Mutation trials on a nanobody against a DUF1905 domain

The target was a DUF1905 domain-containing protein from Actinomycetes.

Target sequence: MSSQEFEFTAEVWQAPAGTWHFVALPEPVADEIADRHPRSGPGFGAVPVTVTVGGTTWSTSLFPDKARGTYVLPMKKPVLRAEGLEAGDRAGVRLRTGR

Starting nanobody, numbered sequentially along the chain: QVQLQESGGGLVQAGGSLRLSCTTSGFTVSRYSMSWFRQAPGEEREFVGAIRNIGGRIDYADSVKGRFTISRDNAKNTFYLQMNSLKTEDTAVYYCARIEYLSLGKYSYVWGQGTQVTVSS

The two are predicted to dock like this:
């Protein structure tokens, strides 16, 4: 399966019980990713991605969030610092799935 | 091509029940989030409810909570709206829909043709 790229904007939010920050994927983007990466066997359903925000690119995984009905993407502190982002800001995100 | 078709509409007395069906082609219904909308004459299209693909979360508009139930049958590739305790204000054309990601952050709704529900007093 060849790689697939997505672009979207999303609000950065801080998890209520911690220091971790995330963005939630828009529903149509999450659906396309889930369609191309069907869950098989036991596991968490995480999807490996390469992410670009501003000038920063890194590898991480998307995690399914049942309560939100979508994937969530972890936003590492070094990325937030480099891009001048904090909770409440909207981030432009490019995602690449598959390698 | 992706196509949606609603059925099951009709005339029903207030307090009655109807079940709407949305049959789909060109995609697998269980692998996408699906929504119901309705539109009364002279009104804008109004969200009724949705089932989310990730985690199977179901959301309803406040006006229908407790009366309407969303479900799907993966074997039949069909998406349902069970409507109970119908009121005259539920009279509308009902549409099933999904949102398609196009590119460059652009989205488009894919709509069915609609099915008329008329609730008489």

Every structure and binding outcome described here was predicted by computation, not measured.

1. Assuming the binder acquired R31→V, R52→K and Y101→R, the complex was predicted to be far less stable than with the starting design. Binder R31 (CDR1) and R52 (CDR2) had formed salt bridges with target D35 and E27, respectively, while binder Y101 (CDR3) lay against target F6, P28 and V29. No reliable pose emerged, perhaps because a salt bridge was removed and a charge brought to a nonpolar patch. The starting design remained the current lead.

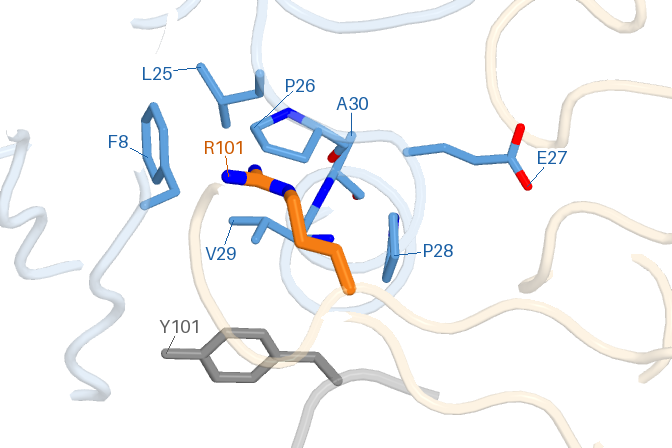
Y101→R near target P26, P28 and V29, with the old side chain gray, the new one orange and target residues blue. Dashes in these pictures mark polar contacts in a single prediction; some don't hold up in repeat predictions, and the text doesn't count them.

2. In silico, N53→H and R98→K lowered affinity relative to the current lead. Binder position 53 (CDR2) only grazed target D31 and A34 either way. In CDR3, R98 had paired with target E32, whereas K98 held no lasting contact. Lysine kept the charge but may have lacked arginine's reach and hydrogen-bonding geometry.

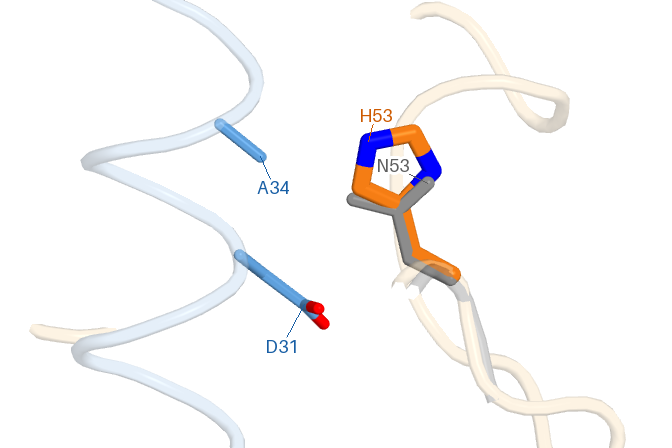
N53→H beside target D31 and A34.

3. With R31→N, Y32→H and G55→W in place, the modelled binder appeared to fall far short of the current lead and could not be placed confidently. Binder R31 and Y32 had both hydrogen-bonded to D35 on the target helix, while G55 (CDR2) merely brushed target K66. A weaker CDR1 grip or crowding by tryptophan could have been responsible.

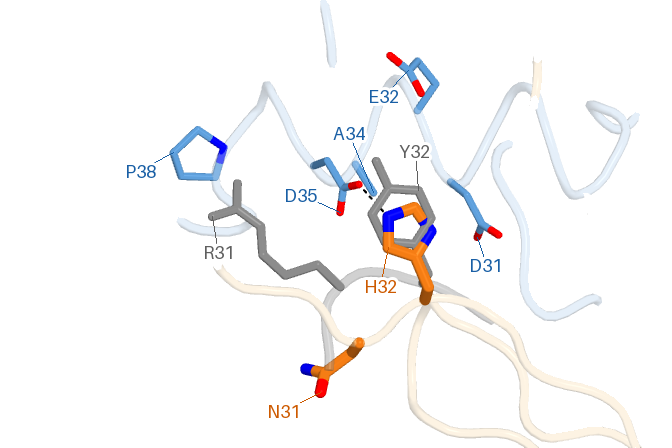
Y32→H and R31→N near target D31, E32 and D35.

4. If the binder took on R52→Y, R57→E and Y101→W, its engagement was expected to be severely impaired. Binder R52 had paired with target E27, and R57 (CDR2) and Y101 had hydrogen-bonded to the backbones of target A67 and E7. The new pose was uncertain, but tyrosine cannot form a salt bridge, and glutamate plausibly suited this acidic site poorly.

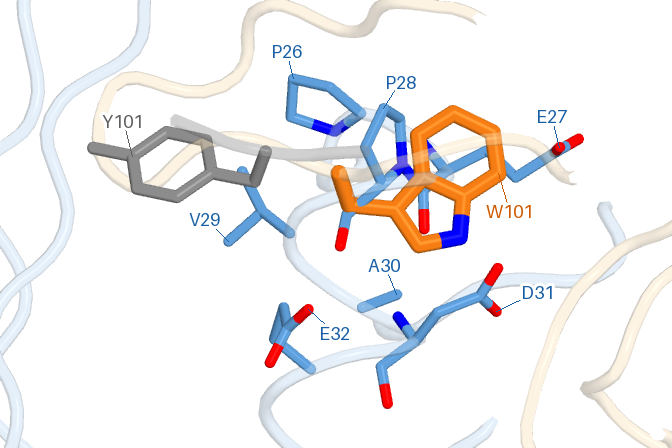
Y101→W near target P28, V29 and E32.

5. Assuming the binder acquired S33→A, G105→M and Y107→A, the computed complex was much less stable, with no dependable pose. In CDR1, alanine removed the hydroxyl that S33 had offered target D31. In CDR3, G105 had bonded backbone to backbone with target E7, and Y107 had covered target P28 and V29. Disturbing any of these could have mattered.

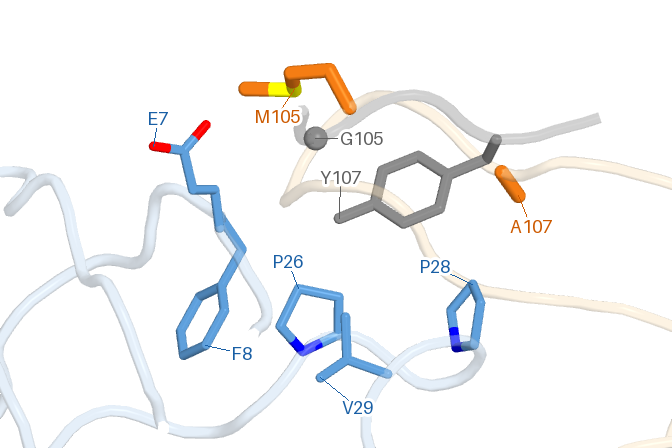
Y107→A and G105→M near target E7, P28 and V29.

6. In silico, R57→W, I99→V and Y101→R sharply lowered affinity and left the pose unresolved. Binder R57 had reached the backbone of target A67, while I99 (CDR3) and Y101 had both rested on target P28. As in trial 1, arginine may have been a poor substitute for the ring at 101, though neither trial isolated it.

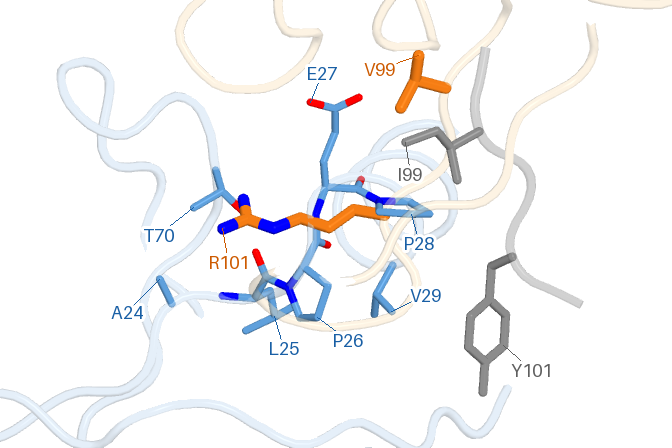
Y101→R and I99→V near target P26, P28 and V29.

7. With G55→S and G105→Y in place, the binder was predicted to trail the current lead by a wide margin. No trustworthy pose was found. Binder G55 had hardly met the target, so suspicion fell on G105, whose backbone bond to target E7 may have needed the close approach that glycine allows.

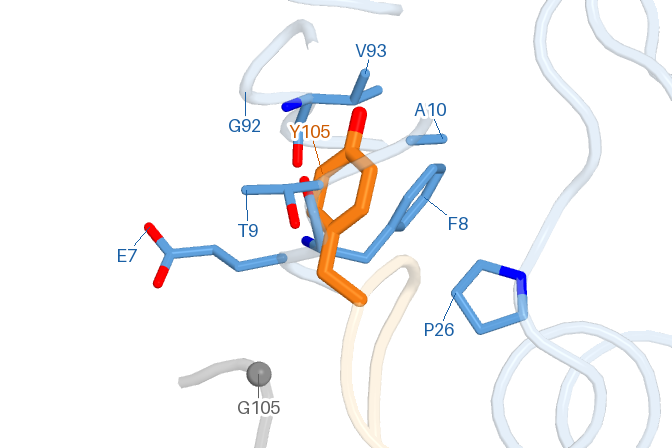
G105→Y near target E7, F8 and T9.

8. If the binder took on Y32→H, Y101→F and L104→N, its engagement was expected to suffer. Binder H32 lost steady contact, and N104 (CDR3) stayed marginal. F101 still covered target F6, P28 and V29 and reached E32, but had no hydroxyl for the E7 backbone. The pose shifted: binder R52 and N53 gained contacts, while R31 and S33 lost backbone-mediated hydrogen bonds to target D35 and D31, suggesting that CDR1 had loosened.

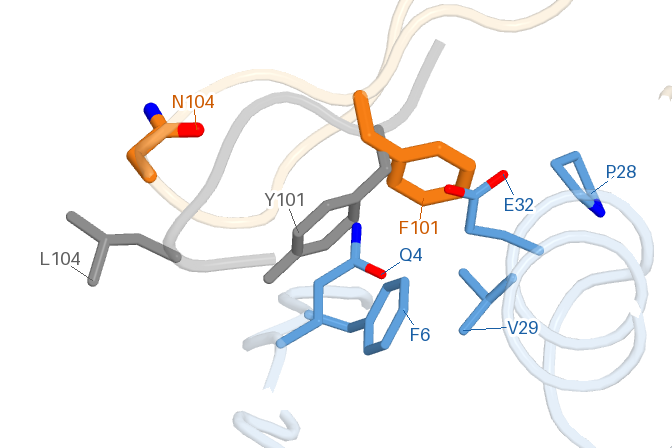
Y101→F and L104→N near target F6, P28, V29 and E32.

9. Assuming the binder acquired R31→Y and Y32→I, the complex was predicted to be less stable. Binder Y31 leaned on target R39 instead of bonding to D35, and I32 only skimmed target D31. New packing of binder N53 and I54 against target F44 apparently did not repay the lost hold on the helix.

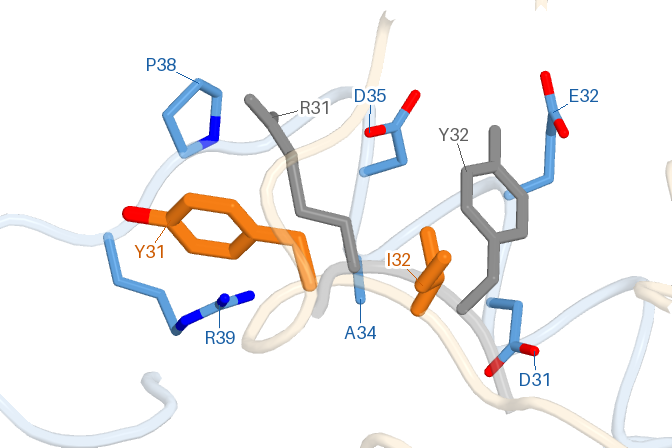
R31→Y and Y32→I near target D31, D35 and R39.

10. In silico, R57→G and L104→K left affinity about unchanged. Binder G57 gave up the bond to target A67, while K104 settled against target E7 and binder N53 gained a hydrogen bond to target D31. Either R57 was dispensable or the gains offset its loss. The starting design was still the current lead.

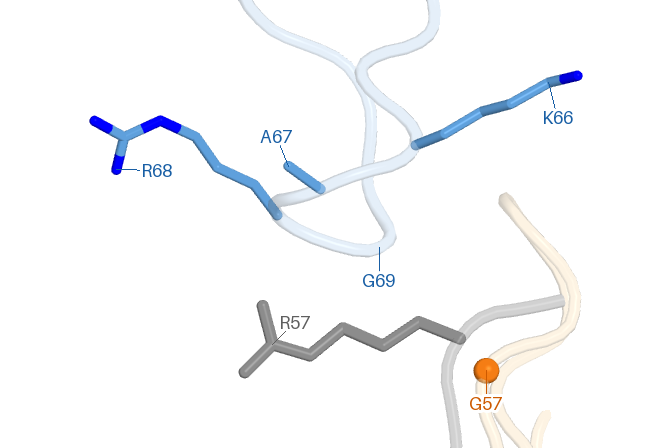
R57→G beside target K66, A67, R68 and G69.

11. With R31→T, Y32→D and N53→L in place, the modelled binder appeared to underperform the current lead badly and had no settled pose. Binder N53 had been peripheral, so the likelier cause lay in CDR1, which lost a positive charge and gained a negative one facing target D31, E32 and D35.

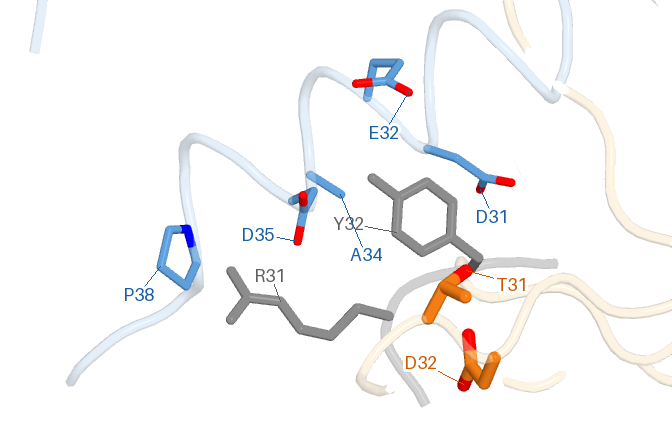
Y32→D and R31→T near target D31, E32 and D35.

12. If the binder took on I54→L and Y101→N, its predicted engagement was greatly impaired, and its placement became unreliable. Binder I54 (CDR2) had nestled against target P64, G69, T70 and Y71. Leucine's different branching may have fitted poorly there, and asparagine at 101 was probably too small and polar to cover target F6, P28 and V29.

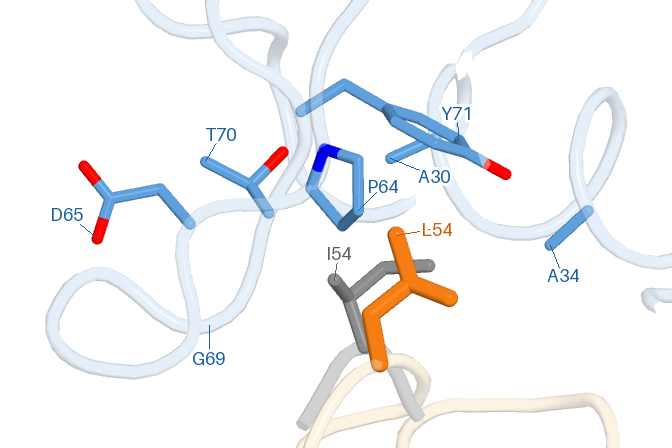
I54→L near target P64, G69, T70 and Y71.

13. Assuming the binder acquired I54→V, I99→A and L104→S, the computed complex was more stable. Binder V54 kept target P64, T70 and Y71 and exchanged G69 for A30. A99 still touched target P28, and S104 stayed at the fringe of target E7. Smaller side chains may have seated the loops better, though no mutation was isolated. This variant became the current lead.

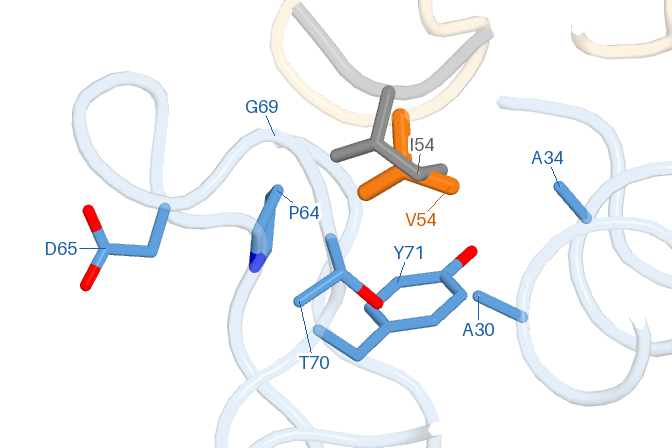
I54→V near target A30, P64, T70 and Y71.

14. In silico, S33→D, G55→R and R57→L greatly lowered affinity, leaving no credible pose. Charge repulsion was a plausible cause, since binder S33 had sat against target E27 and D31, and G55 near target D65 and K66. Leucine also lacked the hydrogen-bond donor that binder R57 had presented to target A67.

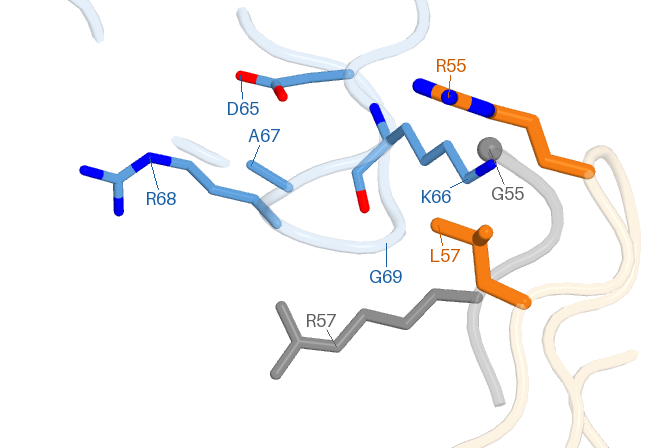
R57→L and G55→R near target D65, K66 and A67.

15. With Y32→F and E100→M in place, the binder was predicted to outbind the current lead. Binder F32 still lay against target D31 and D35 without tyrosine's hydrogen bond, and position 100 (CDR3) only grazed target P28 either way. The contacts did not explain the gain, although removing a negative charge near an acidic helix may have helped. Both mutations were carried forward.

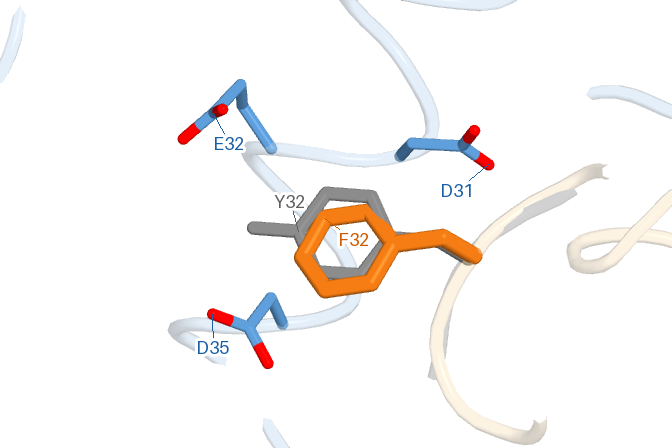
Y32→F beside target D31, E32 and D35.

16. If the binder took on M34→L, G56→L and Y107→F, its engagement was expected to be enhanced. Binder position 34 (CDR1) stayed out of steady contact, and L56 (CDR2) brushed target R39. F107 added target V29 to P26 and P28, plausibly suiting that nonpolar patch. Binder R57 gained packing against target A67, while V54 lost a backbone bond to target T70. The three mutations entered the current lead together, their separate effects unknown.

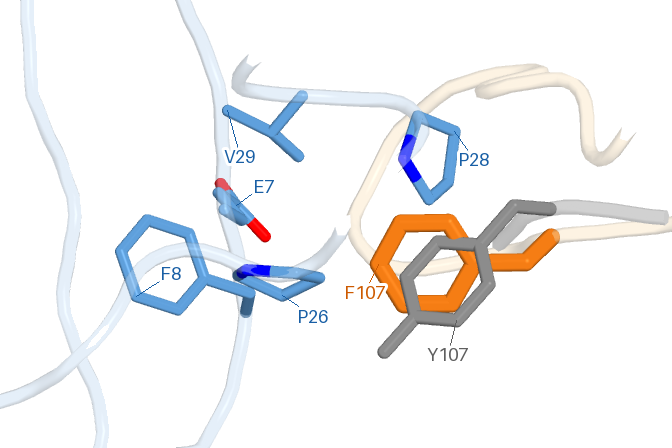
Y107→F near target P26, P28 and V29.

17. Assuming the binder acquired R31→T, S104→Y and F107→L, the modelled complex was less stable. Binder T31 hydrogen-bonded to target D35 but could not form the salt bridge, L107 no longer reached target V29, and Y104 remained marginal. Binder G105 also lost its bond to target E7. These losses seemingly outweighed new packing of binder N53 against target F44.

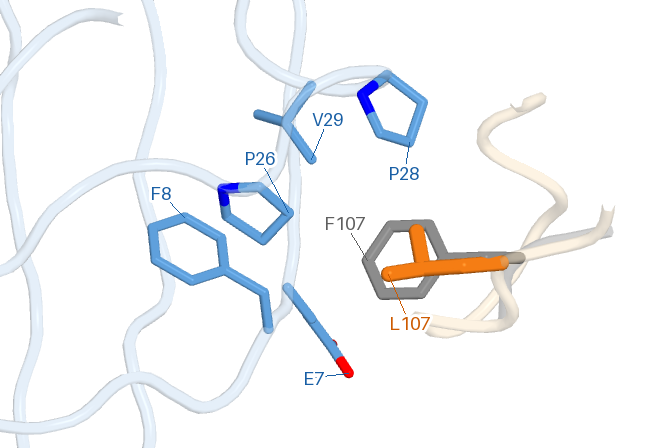
F107→L near target P26, P28 and V29.

18. In silico, F32→D, R57→D and Y101→Q lowered affinity steeply, and no convincing pose remained. Both aspartates added negative charge toward an acidic target, with binder position 32 directly facing target D31 and D35. Glutamine also removed the ring that had covered target F6, P28 and V29, probably compounding the repulsion.

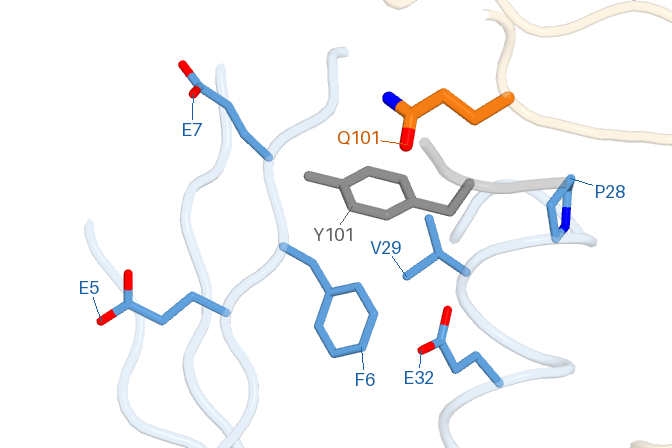
Y101→Q near target F6, E7, P28 and V29.

19. With F32→V and V54→T in place, the binder was predicted to fall far behind the current lead. Binder V32 still met target D31 and D35, but T54 only skimmed target R39 and Y71. Threonine resembles valine in shape, so its hydroxyl may have been unwelcome beside target A30 and P64. Binder R31 lost its salt bridge, although binder T28 gained hydrogen bonding to target D35 and L56 reached target P64.

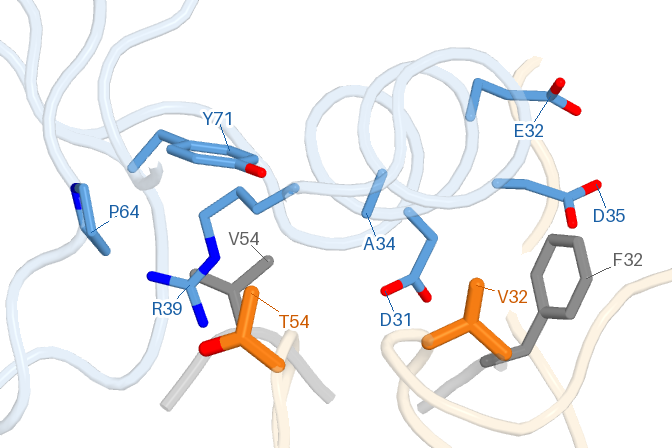
V54→T and F32→V near target D31, D35, P64 and Y71.

The best design came from trial 16 and was predicted to bind far better than the start. It carried Y32→F, M34→L, I54→V, G56→L, I99→A, E100→M, L104→S and Y107→F.

Final sequence: QVQLQESGGGLVQAGGSLRLSCTTSGFTVSRFSLSWFRQAPGEEREFVGAIRNVGLRIDYADSVKGRFTISRDNAKNTFYLQMNSLKTEDTAVYYCARAMYLSSGKFSYVWGQGTQVTVSS

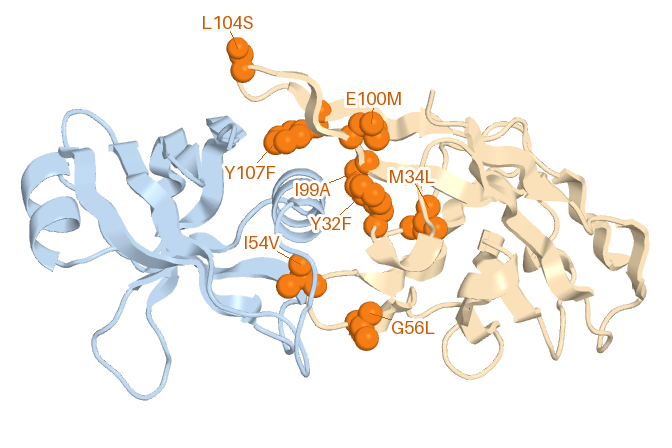
The final complex, with the target pale blue, the binder pale orange and side chains that differ from the start as orange spheres.

The predictions favored a binder that met the target's acidic helix with arginines at 31, 52 and 98, paired with target D35, E27 and E32, supported by phenylalanine at 32 and a serine at 33 bonded to target D31. They also favored a compact, nonpolar valine at 54 against target A30, P64, T70 and Y71. In CDR3, the preferred arrangement had Y101, F107 and a small A99 over target F6, P26, P28 and V29, with the Y101 hydroxyl and G105 backbone bonded to the backbone of target E7. Binder positions 57 and 104 seemed more negotiable.

The predictions disfavored acidic residues at binder positions 32 and 33, loss of arginine at 31, 52 or 98, a polar residue at 54, replacement of Y101, bulk at 105 and loss of the ring at 107. Because every trial combined mutations, these single-position preferences remained inferences.